# Mutations in a minibinder against bacterial dihydrofolate reductase

Target sequence: MSFSIIVATSKNGVIGVDNQLPWHLPQDLNYFKKQTTGKTVIMGRKTFESIGKPLPNRHNIILTRDQNYKPEGVTVFTDIHKLIASLSNNEEHMVMGGGEIYKLFLPFVDKIYQTLIDVELEGDTRFFVPENFKPVDEEIHKDGKINNSEGVQYSFNTLIRM

Starting binder: MSQEEFERIMEKMREVKEELQKAGEYKLAEELLDIADNFAYDFVKENPDADKPKAGNFLRIMYLTTEPPSQ

Computed backbone of the complex, before any changes:
Amino acid sequence: MSFSIIVATSKNGVIGVDNQLPWHLPQDLNYFKKQTTGKTVIMGRKTFESIGKPLPNRHNIILTRDQNYKPEGVTVFTDIHKLIASLSNNEEHMVMGGGEIYKLFLPFVDKIYQTLIDVELEGDTRFFVPENFKPVDEEIHKDGKINNSEGVQYSFNTLIRM
Amino acid sequence: MSQEEFERIMEKMREVKEELQKAGEYKLAEELLDIADNFAYDFVKENPDADKPKAGNFLRIMYLTTEPPSQ
Repeated sequence: MSFSIIVATSKNGVIGVDNQLPWHLPQDLNYFKKQTTGKTVIMGRKTFESIGKPLPNRHNIILTRDQNYKPEGVTVFTDIHKLIASLSNNEEHMVMGGGEIYKLFLPFVDKIYQTLIDVELEGDTRFFVPENFKPVDEEIHKDGKINNSEGVQYSFNTLIRM
Repeated sequence: MSQEEFERIMEKMREVKEELQKAGEYKLAEELLDIADNFAYDFVKENPDADKPKAGNFLRIMYLTTEPPSQ
């Protein structure tokens, strides 16, 4: 197992608006930290810039077409195959988006960690789990506080490529 | 409270959280996250014109950059 996607989506697949999340769900952010700490995290330039600094206790890798992009504290690749070749086959590497990065990595991914949030939202970026990934675990919660709503259902789903 | 005042306060909370982490006060940094979360939630709830994506982004940055205790 080499690559996993980690993603939070609304019921209608929204993952972002203008490079920002259209929700705040602290339980998901804590889940993200638990799943990624100590591992490699792979992201696009826009996602890295929205965070503003490297995530601590993780190997931060940025995939971008900009050959001159060299922020401190991260490793940058412009070629996905060179990125993949640089990583160990016996460790789990986490792909954290955005949307273009998910699309580029999907052929190499065999596991998806999806936080599914039971709301429908407006957004300009979407992610849908491909049909050839099947759920193998589901952890349901009903205590989400999202913007103006309480008691929102969300689940931490693990899906594997069949 | 205005959107500008909200953002200024959120940025100060982020700065304090960073200092707590540098000082090894990880539990206090997490408690400050809870305070920031409630503050942002209440602001958004009370202000229909609030910039919700920006409020969420402040919290996302604070949560993602807070280290759990020890490896």

All structures were modeled, and every effect on binding is a prediction, not a measurement.

## Helices 2 and 3 and the adjoining loop

The first design was K54A+L59M+E67K. Binder Lys54 grazed target Gln20, while Leu59 and Glu67 rested against target His24 and Pro56, respectively. The variant was predicted to bind less tightly than the parent sequence, here the starting binder. It could not be placed reliably, leaving the cause unclear.

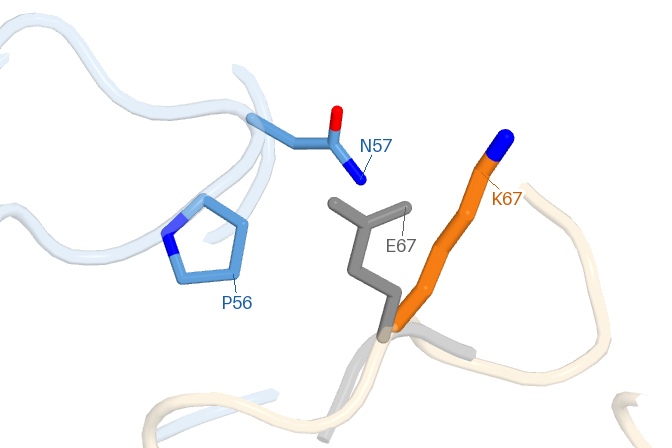
E67K beside target Pro56 and Asn57, with old side chains gray, new ones orange and target residues blue. Dashes in these pictures mark polar contacts in a single prediction; the description keeps to bonds found in a majority of the models.

Y41M+L59Y replaced binder Tyr41, which contacted target Lys145 and hydrogen-bonded to Glu150, and the binder's Leu59, beside target His24. This design was a weaker predicted binder. Its position was too uncertain to implicate either mutation.

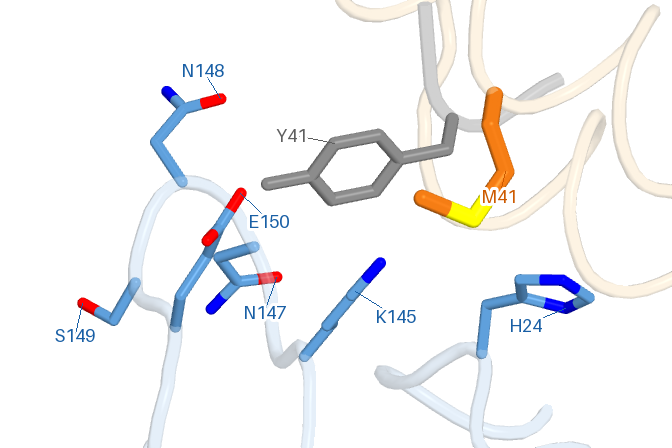
Y41M near target Lys145 and Glu150.

In D37G+R60K, binder Asp37 had hydrogen-bonded to target His24, and binder Arg60 had lain against target Leu21 and Leu29 while bonding to Ser50. The computed result was a loss relative to the parent sequence. No dependable arrangement emerged, although glycine could not have kept the aspartate's side-chain bond.

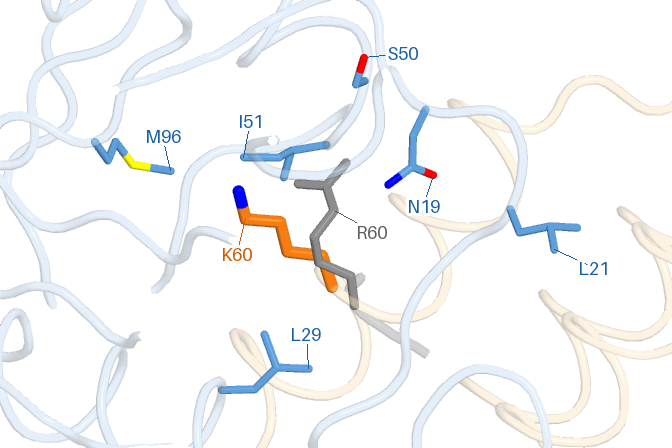
R60K among target Leu21, Leu29 and Ser50.

Y41T+P53Y+G56S changed binder Tyr41, beside target Lys145 and Glu150; binder Pro53, against target Gln20; and binder Gly56, which skimmed target His24. The modeled complex was more stable, and this became the parent sequence. On the binder, Thr41 made no lasting contact, Tyr53 met target Pro22, Ser56 brushed target Leu21, Trp23 and His24, and Asp37 settled against target His24. Aromatic packing on proline may have helped, but no mutation was isolated.

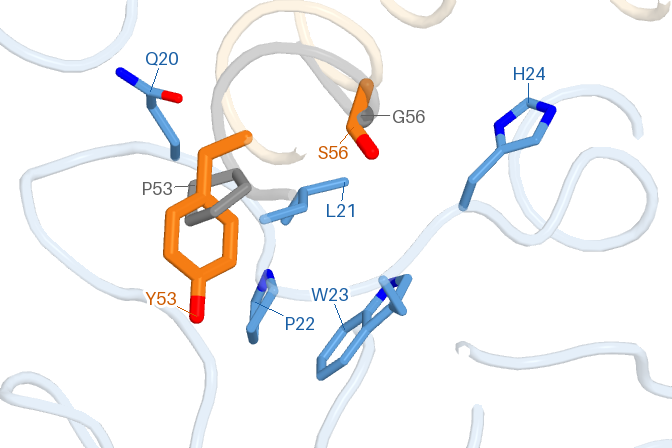
P53Y and G56S along target Gln20 to His24.

D37N+N57H altered binder Asp37, bonded to target His24, and binder Asn57, lightly touching target Gln20 and Ser50. The calculation suggested poorer binding. Without a trustworthy model, lost charge could not be distinguished from added bulk.

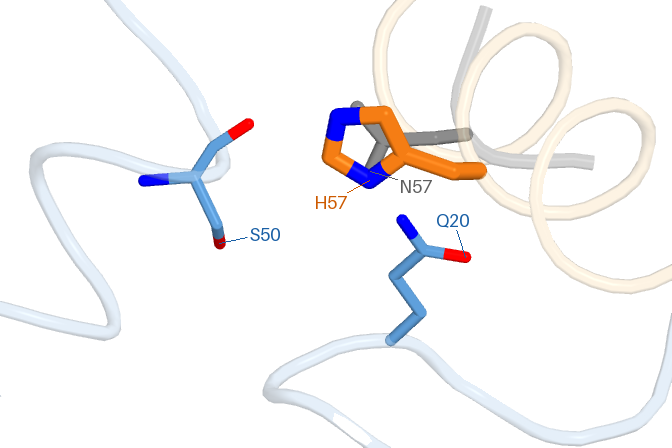
N57H near target Gln20 and Ser50.

## The hydrophobic face of helix 3

T41Y+I61L restored tyrosine at binder Thr41, which lacked a steady partner, and replaced binder Ile61, which lay on target Ile51. The variant was predicted to bind less tightly than the parent sequence. Its placement was uncertain, so contacts offered no explanation.

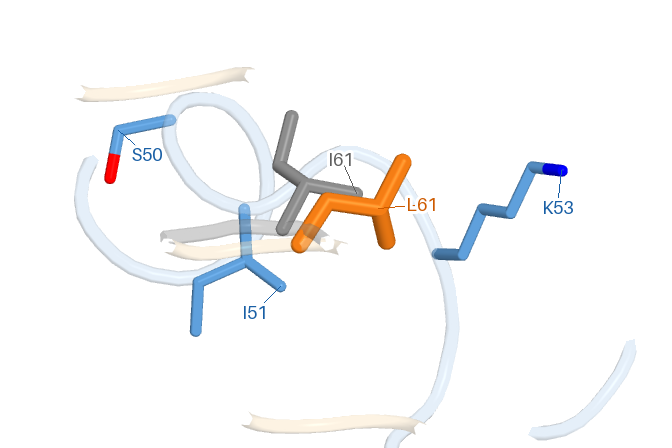
I61L beside target Ile51.

I61R+L64F changed binder Ile61, against target Ile51, and binder Leu64, which contacted target Leu29 and Phe32 and bonded through its backbone to target Arg58. The design was a far weaker predicted binder, with no reliable position. Charge or extra bulk may have suited this nonpolar surface poorly.

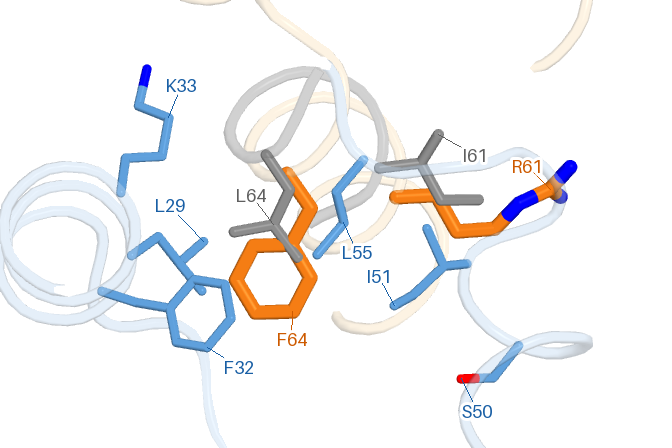
I61R and L64F near target Leu29, Phe32 and Ile51.

Y53S+Y63F replaced binder Tyr53, on target Pro22, and binder Tyr63, which covered target His24, Pro26 and Leu29 and made a backbone bond to Lys33. The computed result was a loss. No credible model showed whether removing the first residue's ring or the second's hydroxyl mattered.

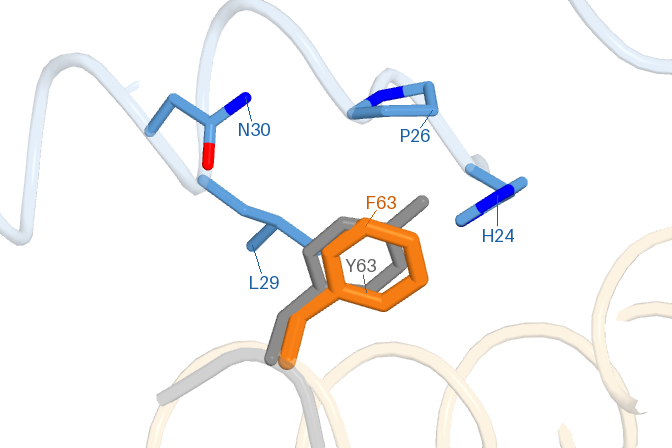
Y63F beside target His24, Pro26 and Leu29.

In R60M+E67V, binder Arg60 had contacted target Leu21 and Leu29 and bonded to Ser50, while binder Glu67 had only brushed target Pro56 and Asn57. The modeled complex was far more stable, and both mutations entered the parent sequence. Binder Met60 kept the leucine contacts without the serine bond, binder Val67 packed against target Pro56, and binder Lys52 gained a hydrogen bond to target Asn147. Nonpolar side chains probably suited these patches because burying a charge means stripping away its water.

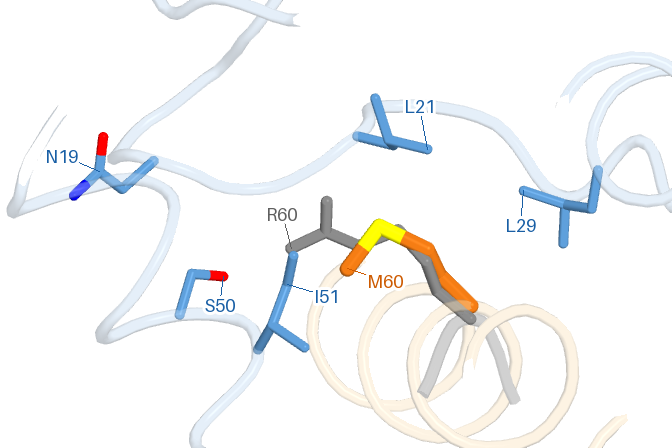
R60M among target Leu21, Leu29 and Ser50.

## Around target Ile51, Lys53 and Pro56

R14D+I61V changed binder Arg14, which had no consistent target contact, and binder Ile61, on target Ile51. The calculation suggested much better binding, and this design became the parent sequence. Binder Asp14 formed a salt bridge with target Lys53, already paired with binder Glu18, although binder Lys17 now lay near that positive charge. Binder Val61 stayed on target Ile51, joined by binder Met60. Binder Asn57 bonded to the backbone of target Ser50, while binder Lys52 lost its bond. Charge pairing and closer seating around the smaller valine may both have contributed.

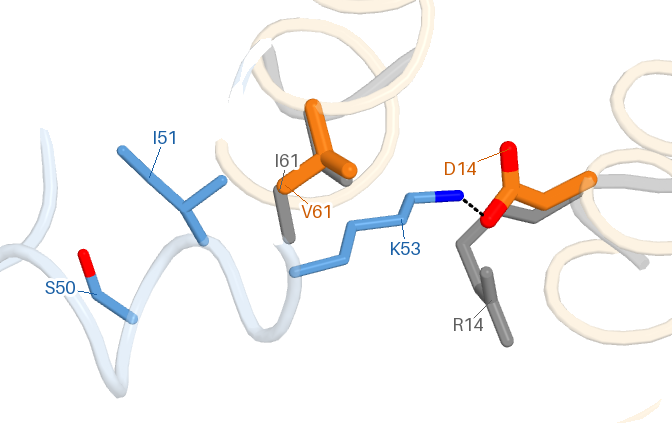
R14D and I61V near target Ser50, Ile51 and Lys53.

K17E+K54Q+M60R altered binder Lys17, near target Lys53; binder Lys54, grazing target Gln20; and binder Met60, against target Leu21, Leu29 and Ile51. The variant was predicted to bind far less tightly than the parent sequence. Binder Glu17 found no steady partner, and binder Gln54 remained peripheral. Binder Arg60 regained the bond to target Ser50 but missed Ile51. Returning a charge to this hydrophobic site was a plausible cause, though not isolated.

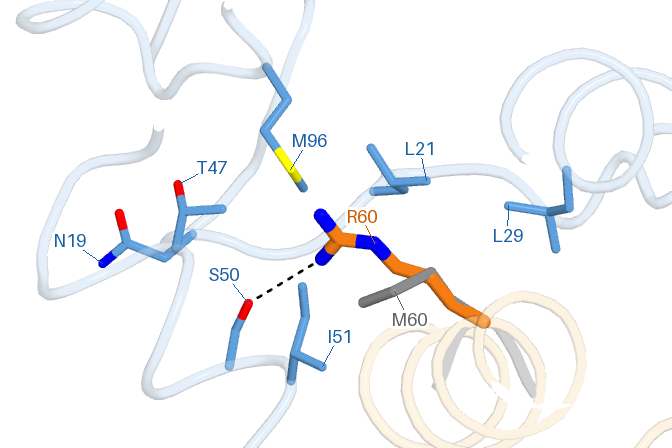
M60R among target Leu21, Leu29, Ser50 and Ile51.

T65N+V67E replaced binder Thr65, against target Lys53 and Pro56, and binder Val67, also on that proline. This was a much weaker predicted binder. Binder Asn65 retained its partners, but binder Glu67 only skimmed target Pro56 and Asn57. Binder Pro68 lost its backbone bond to target Asn57, and binder Lys17 no longer approached target Lys53. Glutamate probably covered the proline less well than valine.

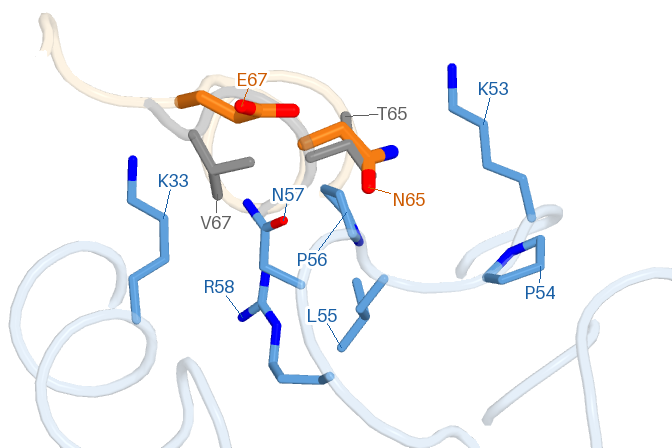
T65N and V67E near target Lys53, Pro56 and Asn57.

## The target's Gln20 to His24 loop and its neighbors

In S56N+L59V, binder Ser56 had bonded to the backbone of target Trp23, and binder Leu59 had rested on target His24. The computed result was approximate parity, and the parent sequence was retained. Binder Asn56 bonded to the backbones of target Leu21 and Trp23, and binder Val59 stayed on target His24. Binder Tyr63 traded target His24 for Asn30, while binder Asn57 and Pro68 lost contacts with target Gln20 and Asn57, respectively. These gains and losses may have canceled.

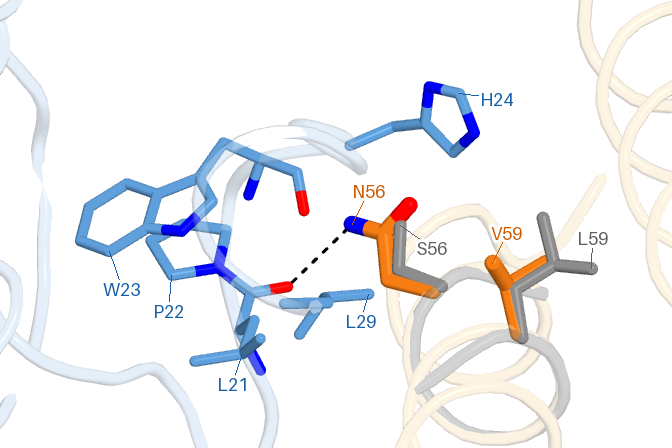
S56N and L59V beside target Leu21, Trp23 and His24.

D37F+Y53S+S56Y changed binder Asp37, bonded to target His24; binder Tyr53, now spanning target Val17, Gln20 and Pro22; and binder Ser56, bonded to target Trp23. The modeled complex was much less stable. Binder Phe37 met target His24 and binder Tyr56 covered target Pro22 to His24, but neither kept its predecessor's hydrogen bond. Binder Ser53 reached only target Gln20, and binder Met60 left target Ile51. The new rings apparently failed to compensate.

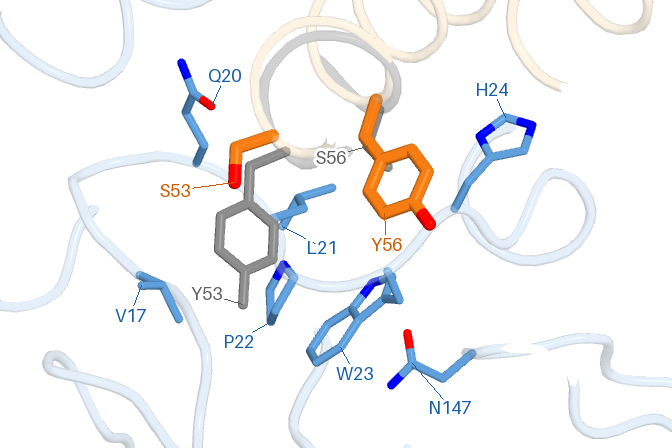
Y53S and S56Y along target Val17 and Gln20 to His24.

L59Y+L64F enlarged binder Leu59, on target His24, and binder Leu64, nestled among target Leu29, Phe32 and Leu55. The calculation suggested far poorer binding. The binder could not be positioned confidently, as with the earlier L64F design, so phenylalanine may have crowded this site.

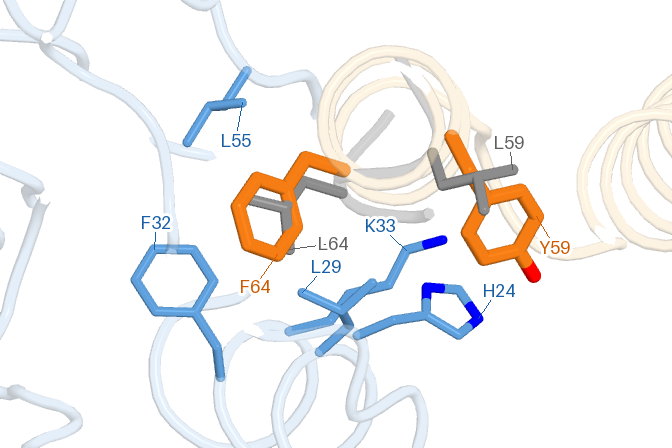
L59Y and L64F near target His24, Leu29, Phe32 and Leu55.

D37G+K52E+Y53V replaced binder Asp37, bonded to target His24; binder Lys52, grazing target Asn147; and binder Tyr53, across target Val17, Gln20 and Pro22. The variant was predicted to bind far less tightly than the parent sequence. On the binder, Gly37 had no lasting contact, Glu52 stayed peripheral, and Val53 reached only target Gln20. Binder Asn57 and Met60 also lost their holds on target Ser50 and Ile51. The shorter side chains probably anchored this edge less well.

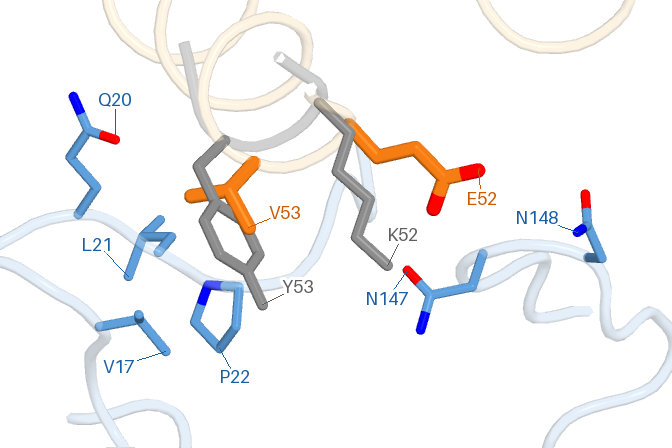
K52E and Y53V near target Gln20, Pro22 and Asn147.

K52W+L59Y changed binder Lys52, lightly touching target Asn147, and binder Leu59, against target His24. The design was a far weaker predicted binder. Binder Trp52 remained marginal, while binder Tyr59 contacted target His24 and Leu29. Binder Ser56 and Tyr63 gained hydrogen bonds, but binder Asp37, Tyr53 and Asn57 each lost an interaction. The larger ring at position 59 may have displaced its neighbors.

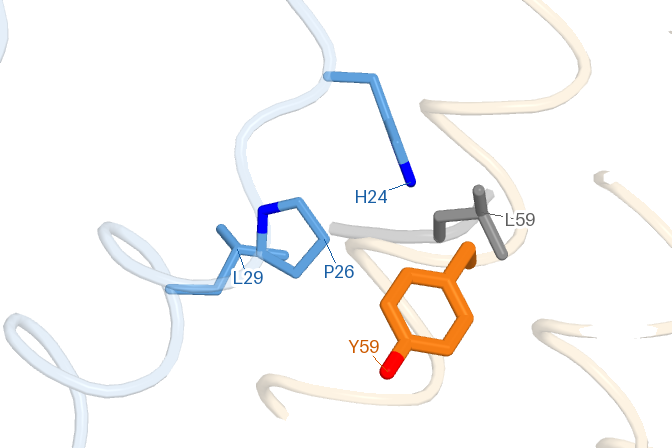
L59Y beside target His24, Pro26 and Leu29.

## The whole interface

The best design carried R14D+Y41T+P53Y+G56S+R60M+I61V+E67V. It had a confidently modeled interface and was predicted to bind far better than the starting binder.

Final sequence: MSQEEFERIMEKMDEVKEELQKAGEYKLAEELLDIADNFATDFVKENPDADKYKASNFLMVMYLTTVPPSQ

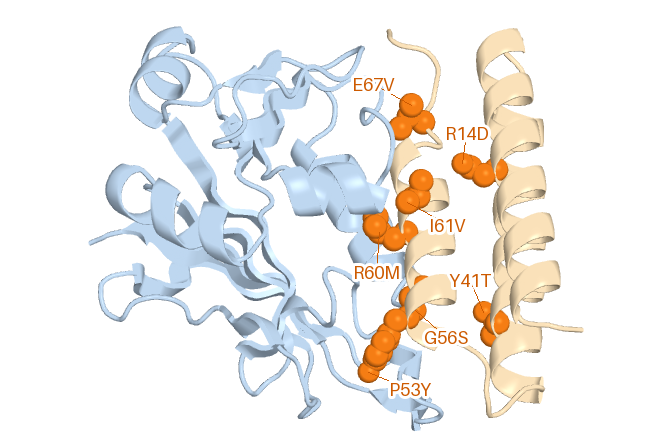
The final complex, with the target pale blue, the binder pale orange and changed side chains as orange spheres.

The predictions favored a hydrophobic face on binder helix 3, with Met60, Val61, Tyr63 and Leu64 covering target Leu21, Pro26, Leu29, Phe32, Ile51 and Leu55. At either end, they favored an aromatic residue at binder position 53 over target Pro22 and a compact nonpolar one at 67 against target Pro56. The preferred polar contacts were binder Asp14 and Glu18 with target Lys53, binder Asp37 with target His24, and a small hydrogen-bonding side chain at binder position 56 facing the target's Trp23 backbone. Backbone bonds from binder positions 63, 64, 66 and 68 held target Lys33, Asn57 and Arg58.

Because mutations always came in groups, individual preferences remained inferences. The predictions argued against charges at binder positions 60, 61 and 67, aromatic rings at 59 and 64, small side chains at 53, and replacing Asp37.